Redesigning a minibinder against an archaeal PIN-domain protein

The target is an archaeal nucleic acid-binding protein containing a PIN domain, and the sequence used may be just one domain of it.

Target sequence: MIVVSDSTPLIHLAKVGCMELLFSLYKEVLITKEVYREVVEEGIILEKDDAGIIQKYVGKSIHVKSPKSPSDLLVDKYRIHKGEADSIQLAKEIGAQLILMNERDGRNAAKNEGFKVKGSIGILFDALKAGTINEKEVLTILNKFKKNPQVFWIEPDIIKSAIEKIHTK

Starting binder, 75 residues: SVLETYERHKRRLEELGPERVAELYKRLREEGKTKRELIERIVRAAGLDPSELKSNVMHMAIFSLVYKAYERVNQ

Predicted complex (target, then binder):
């Protein structure tokens, strides 16, 4: 399975100590040079601890690859950031099956371009189903998302729905 | 540079003041603005050009400043 990731799913998983869950599910993940710049270079400049955590996986489970063609038409069509557009463009060029992305407009663009999309919560549920994380651990992470909107930027209703899914199993 | 942009935004948000930032945050949230729209509106209110924020990572960094101002006011 070829998987391309945007910046925020990596940031979220690094901040909650779950990078290894990502690689147990998907083995290896591709990011564009623009996503690398956001997550590692900007993150280091802004003194974000997750930047160093993610950087340790580059050249191992995370591989940097950029699209050969510009993503400007995607930026214009969907009014999304360059990192989101480059991720979708790369996925088109290499035939990726899955894009990891949280931002609403980026997710909608990726779906409209024919890709399966998973955000940070979707990754956690896949890990729960795979048995690499249990319900208590998922609830702890979901509550951390809920209590720290300045960090995770996830809509409260999405988190509430996720918690309800666990309880109605 | 990324650091110069971040520091300029931090300074202008501090000049706008935590009470004004918190008021804008609360109002825009109640109006149903997305977090991106909310940040762009607050940045504009601080006299800056929102187009300077070109990545999700920069939006998250500025959102953290806005939310911290809101928390200080509501302690």
């Amino acid at each position: 399975m070829i998987v391309v990731s945007d910046s925020t799913p990596l940031i979220h998983l690094a901040k909650v100590g779950c990078m290894e869950l990502l690689f147990s599910l998907y083995k290896e993940v591709l990011i564009t040079k623009e996503v690398y710049r956001e997550v590692v270079e900007e993150g280091i400049i802004l003194e974000k601890d997750d930047a160093g955590i993610i950087q340790k996986y580059v050249g191992k489970s995370i591989h940097v690859k950029s699209p050969k063609s510009p993503s400007d038409l995607l930026v214009d069509k969907y009014r999304i950031h360059k990192g989101e557009a480059d991720s979708i463009q790369l996925a088109k060029e290499i035939g990726a099956q899955l894009i990891l992305m949280n931002e609403r407009d980026g997710r909608n663009a990726a779906k409209n371009e024919g890709f399966k999309v998973k955000g940070s919560i979707g990754i956690l549920f896949d890990a729960l189903k795979a048995g690499t994380i249990n319900e208590k651990e998922v609830l702890t992470i979901l509550n951390k998302f809920k209590k720290n909107p300045q960090v995770f930027w996830i809509e409260p209703d999405i988190i509430k729905s996720a918690i309800e899914k666990i309880h109605t199993k | 540079s990324v650091l110069e942009t971040y520091e300029r935004h931090k300074r202008r948000l501090e000049e706008l003041g935590p009470e004004r930032v918190a008021e804008l945050y609360k109002r825009l949230r109640e109006e149903g603005k997305t977090k991106r729209e909310l940040i762009e509106r607050i940045v504009r209110a601080a006299g800056l050009d929102p187009s300077e924020l070109k990545s999700n990572v920069m939006h998250m960094a500025i959102f953290s400043l806005v939310y911290k101002a809101y928390e200080r006011v509501n302690q």

The site on the target includes an acidic helical face with Glu38 and Glu42, next to the hydrophobic Ile45 and Leu46. It continues across His81, Glu84, Glu103 and Arg104 to the stretch from Pro149 to Glu155, which holds Trp153. All structures and binding changes here are computed from predicted interfaces, not measured. Each design is compared with the working design, the best so far, which is initially the starting binder.

If we introduce H59M+S64G, predicted binding holds steady, and the working design stays. In the binder's fourth helix, Met59 keeps the histidine's contact with target Trp153 but loses His81, while position 64 only grazes target Gln150 either way. Binder Lys35 trades its salt bridge to target Glu155 for a hydrogen bond to the Trp153 backbone.

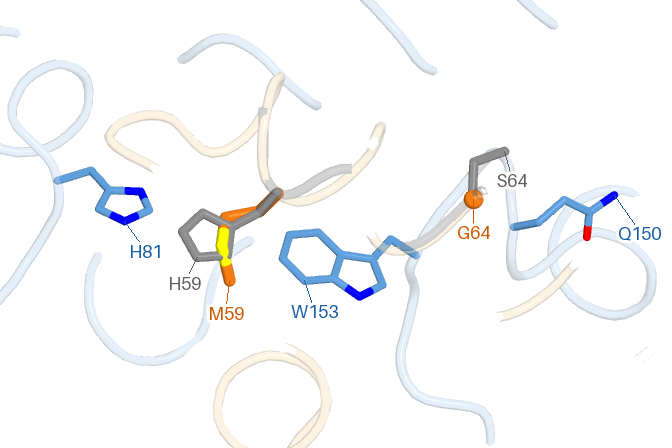
H59M+S64G beside target His81, Gln150 and Trp153, with old side chains gray, new ones orange and target residues blue. Only one of the repeated predictions is pictured each time, with dashes for its possible hydrogen bonds; the text follows the consensus of the predictions, so the two can differ.

For N56Y+H59K, the prediction is a loss against the working design. Binder Tyr56 reaches target Thr8, Glu103 and Trp153, but gives up the asparagine's hydrogen bonds to His81 and Glu84. Binder Lys59 loses target Trp153. The new ring contacts apparently fail to cover these losses, and the pair is dropped.

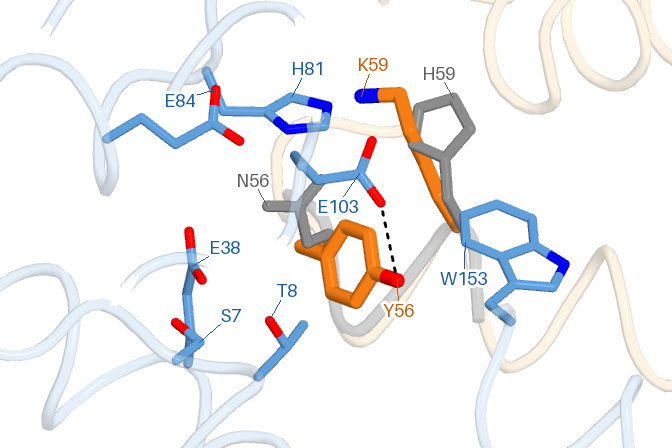
N56Y+H59K with target Thr8, His81, Glu84, Glu103 and Trp153.

The predicted affinity of H59I+Y67V trails that of the working design, so neither edit is kept. Binder Ile59 still rests against target His81 and Trp153, but the short Val67 loses target Pro149, and binder Asn56 loses its backbone hydrogen bond to His81. Either loss could contribute.

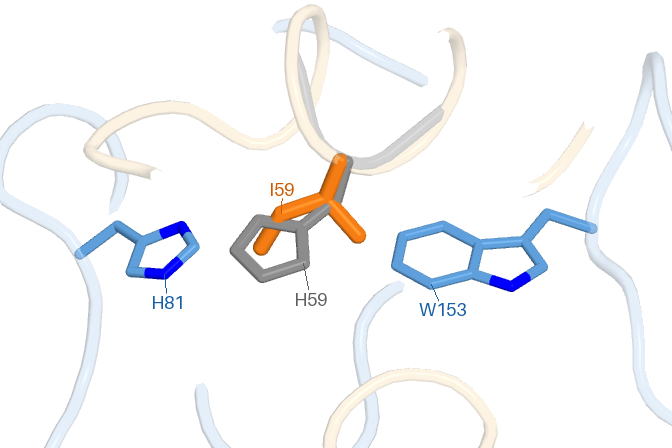
H59I beside target His81 and Trp153.

In this model, S55Y+F63Y appears to leave the binder far worse at binding, with no reliable placement, and is discarded. Binder Ser55, in the loop before the fourth helix, had lain against target Glu38 and hydrogen-bonded to Glu42. Binder Phe63 had covered target Gln150 and Trp153. A tyrosine may crowd either spot.

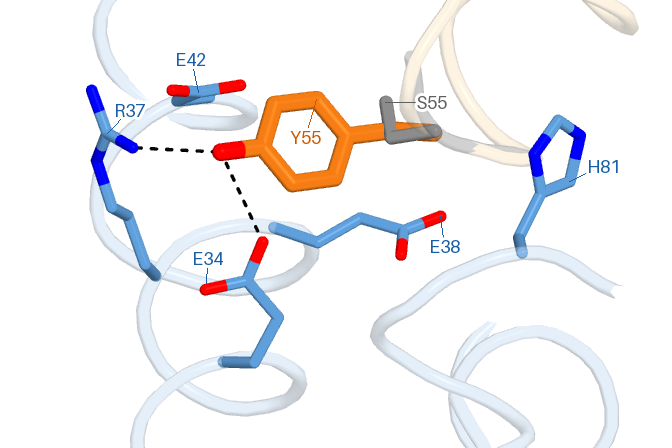
S55Y near target Arg37, Glu38 and Glu42.

With R36I+S55L, we see far looser predicted binding and no dependable pose, so the working design stands. Binder Arg36, in the third helix, had leaned on target His81. Both replacements are hydrophobic side chains in polar surroundings, and leucine cannot supply the serine's hydrogen bond to target Glu42.

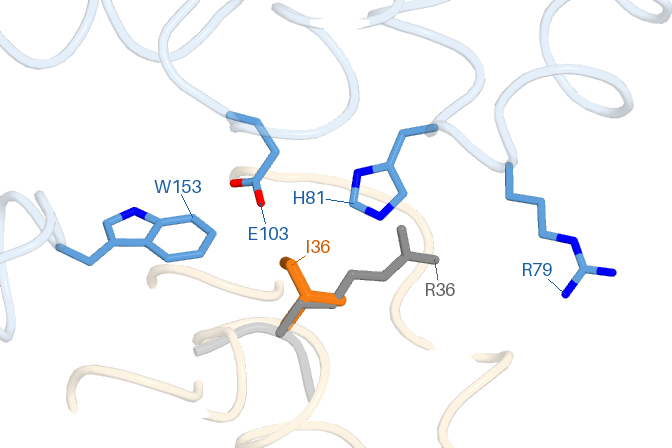
R36I near target Arg79, His81, Glu103 and Trp153.

Modelled binding for N56Q+Y67F is on a par with the working design, which stays. Binder Gln56 still touches target His81 and Glu84 but hydrogen-bonds to Asp6 instead. Binder Phe67 keeps target Pro149 and Gln150, suggesting that the ring matters more there than the hydroxyl.

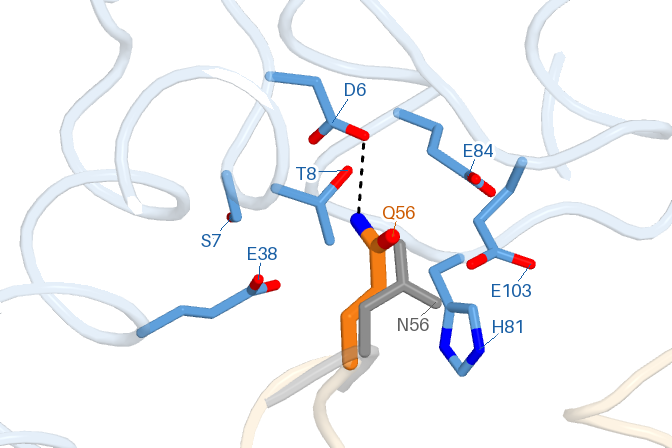
N56Q among target Asp6, His81, Glu84 and Glu103.

The computed affinity of L3V+K54D falls short of the working design's, and the pair is set aside. Binder position 3 only brushes target Ile45 before and after. In the binder's loop, Lys54 had grazed target His81, whereas Asp54 forms a salt bridge with target Arg37 but sits near Glu42. Repulsion may outweigh the new pairing.

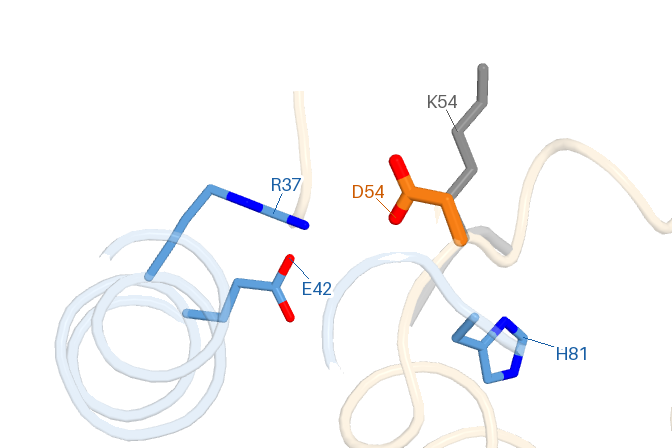
K54D near target Arg37, Glu42 and His81.

S55R+N56Y appears to leave the binder far worse off in the model, with no trustworthy pose, and is rejected. It replaces both small residues that hydrogen-bond to target Glu42, His81 and Glu84. Arginine might seem suited to the glutamates, but size may matter more than charge here.

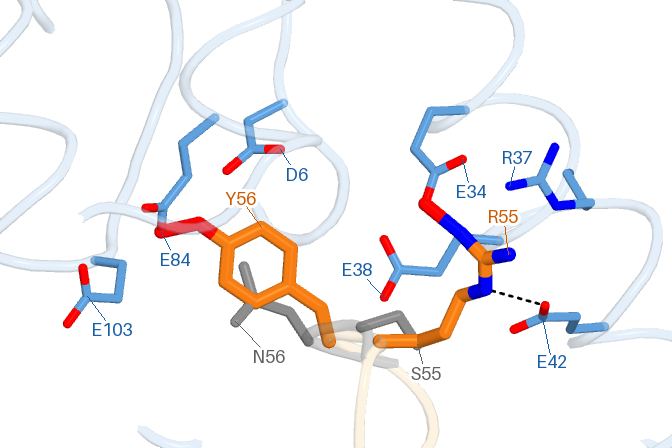
S55R+N56Y near target Glu38, Glu42, Glu84 and Glu103.

If we introduce V2P+R36K, predicted binding is about level, and the working design is unchanged. At the start of the binder's first helix, Pro2 keeps target Glu42 and Ile45 but loses Leu46. Binder Lys36 preserves the arginine's positive charge and its contact with target His81.

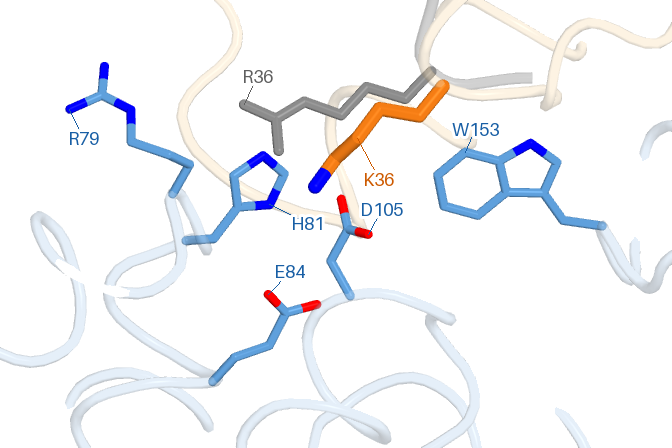
R36K near target Arg79, His81, Glu84 and Trp153.

For S55A+M58W, the computed result is a large loss, with no reliable pose, and the pair is dropped. Alanine removes the hydroxyl that bonds to target Glu42, while tryptophan adds bulk where binder Met58 only skimmed target Glu42 and Leu46. Either could be responsible.

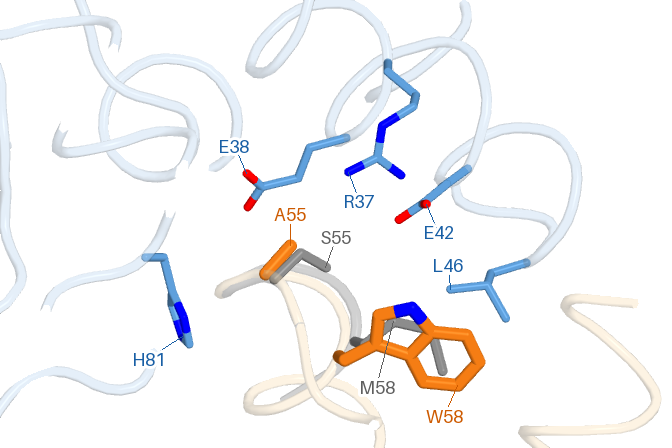
S55A+M58W near target Glu38, Glu42 and Leu46.

The predicted affinity of S55K+N56E lies far below the working design's, again without a dependable pose, so it goes no further. Long charged side chains replace compact hydrogen-bonding ones, and binder Glu56 would probably bring negative charge up against target Glu84.

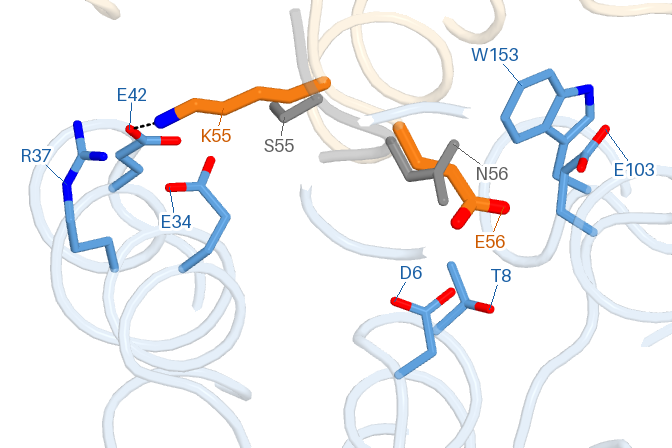
S55K+N56E near target Asp6, Arg37, Glu42 and Glu103.

In this model, K54L+M58F seems to make a worse binder and is not kept. Binder Leu54 grazes target His81 as the lysine did, and Phe58 grazes target Glu42 while losing the methionine's faint touch on Leu46. Such marginal contacts do not explain the loss.

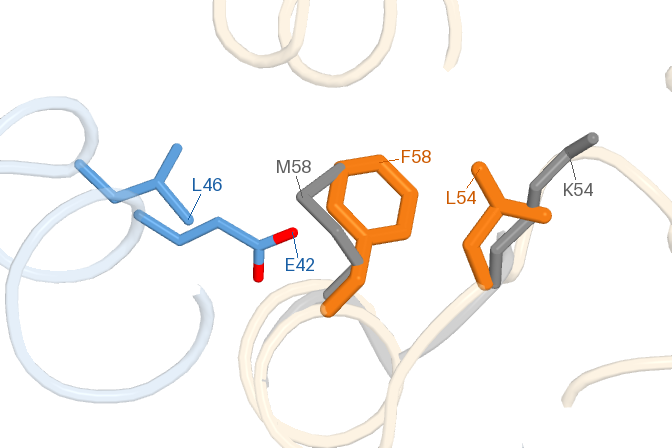
K54L+M58F near target Glu42 and Leu46.

With V2F+K35Q, we see tighter predicted binding, and this becomes the working design. Binder Phe2 presents a larger hydrophobic surface to the same target Glu42, Ile45 and Leu46. In the third helix, Gln35 keeps target Trp153 and replaces the salt bridge to Glu155 with close contact and a backbone hydrogen bond. Binder Glu37 gains a salt bridge to target Arg104, although binder Asn56 loses its hydrogen bonds to His81. The two edits cannot be credited separately.

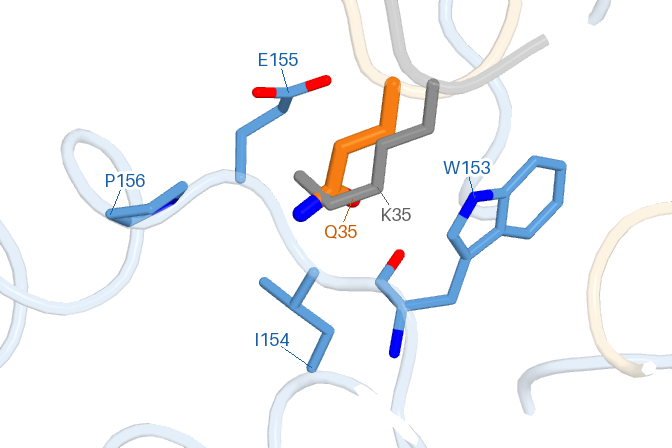
K35Q beside target Trp153, Ile154, Glu155 and Pro156.

Modelled binding for R36G+F63E shows a large loss against the new working design, which stands. Binder Arg36 had by now been hydrogen-bonding to target His81 and forming salt bridges with Glu84 and Glu103, all lost with glycine. Binder Glu63 hydrogen-bonds to target Trp153 but gives up Pro149 and Gln150. The newly gained contacts to target Glu155 and Arg104 also disappear, suggesting a wider loosening.

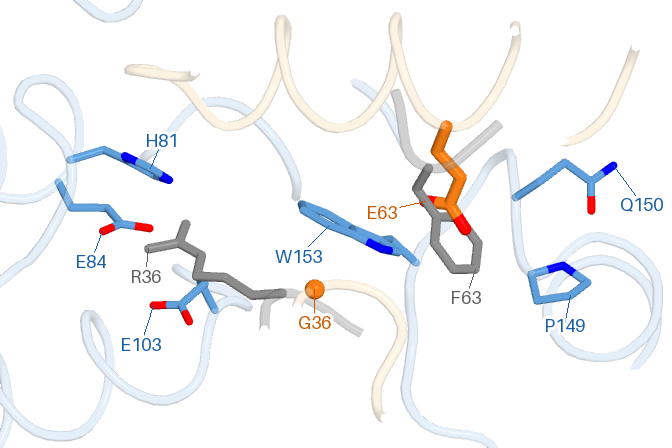
R36G+F63E with target His81, Glu84, Glu103, Pro149, Gln150 and Trp153.

The computed affinity of S55T+S64N trails that of the working design, so both edits are left behind. Binder Thr55 keeps the contact with target Glu38 and the hydrogen bond to Glu42, which may be why this substitution for serine still yields a pose. Binder Asn64 only brushes target Gln150, where the serine had sat snugly. The cost could lie there or in threonine's extra methyl.

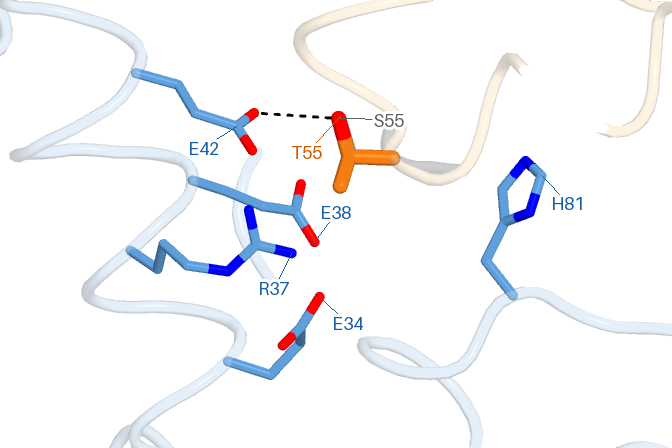
S55T beside target Glu38 and Glu42.

In this model, H59M+K68N appears to improve binding, and it becomes the working design. Binder Met59 gives up the histidine's hydrogen bond to target His81 but lies against both His81 and Trp153. Asn68 just reaches target Gln150, where the lysine had no steady contact. Binder Asn56 and the Leu53 backbone gain hydrogen bonds to target His81, and binder Gln35 adds one to the Glu155 backbone, while Asn56 loses a backbone bond to target Glu38. H59M was neutral alongside S64G earlier, so the gain may depend on its partner or on the intervening edits.

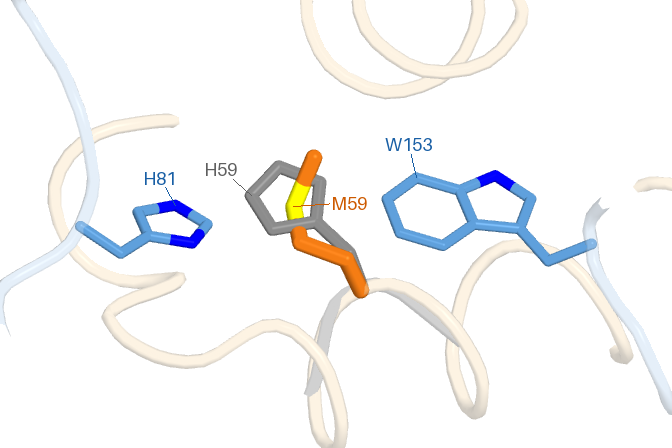
H59M beside target His81 and Trp153.

If we introduce L3N+Y6E, predicted binding loosens, and the working design stays. In the binder's first helix, Leu3 had rested on target Ile45 and Tyr6 on target Leu46. Asn3 and Glu6 scarcely reach them, and polar side chains are probably poor cover for this hydrophobic patch.

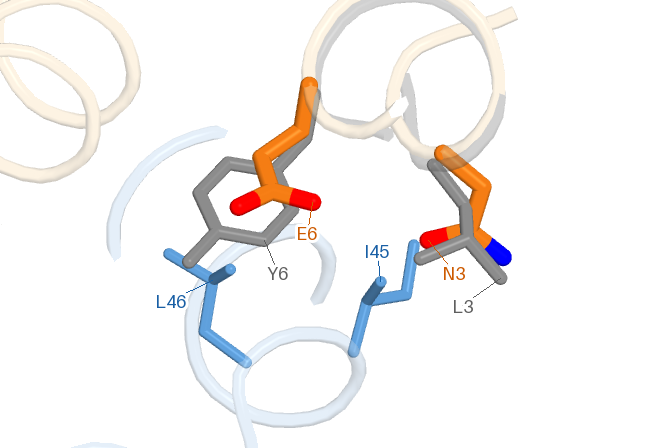
L3N+Y6E beside target Ile45 and Leu46.

The best design overall carries V2F+K35Q+H59M+K68N. It is predicted to bind far better than the starting binder, with a confidently modelled interface.

Final binder: SFLETYERHKRRLEELGPERVAELYKRLREEGKTQRELIERIVRAAGLDPSELKSNVMMMAIFSLVYNAYERVNQ

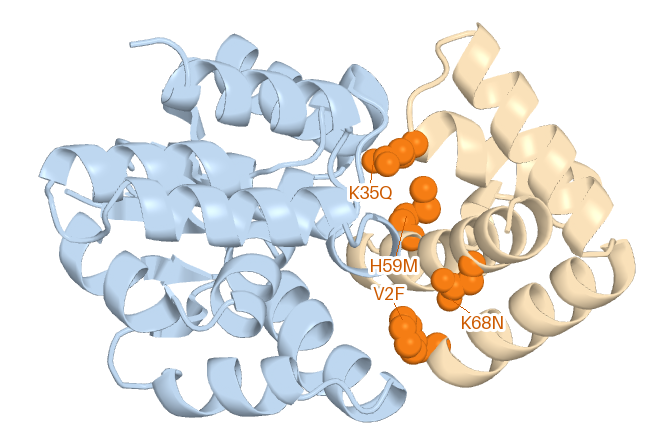
The whole final complex, with the target pale blue, the binder pale orange and side chains that differ from the start as orange spheres.

The predictions favor hydrophobic cover on two parts of this target. Binder Phe2, Leu3 and Tyr6 cover target Ile45 and Leu46. Binder Met59, Met60, Phe63 and Tyr67 spread across target Trp153, Pro149 and Gln150, with phenylalanine apparently acceptable at 67. Designs that put charged residues at binder positions 6, 59 or 63, or valine at 67, are predicted to bind less well, though each carried a second edit.

Between these patches, the predictions favor well-fitted polar groups. Binder position 55 looks least tolerant: every design replacing the serine that bonds to target Glu42 fares worse, and only the one with threonine keeps a pose. Position 56 suits an amide near target His81 and Glu84, and position 36 a long, positive side chain near target His81 and Glu103. Binder Gln35 against target Glu155 and binder Glu37 against target Arg104 complete the network. The changes to avoid, on these predictions, are bulk at binder positions 55, 56 and 58, negative charge near the target's glutamates, and loss of the serine hydroxyl.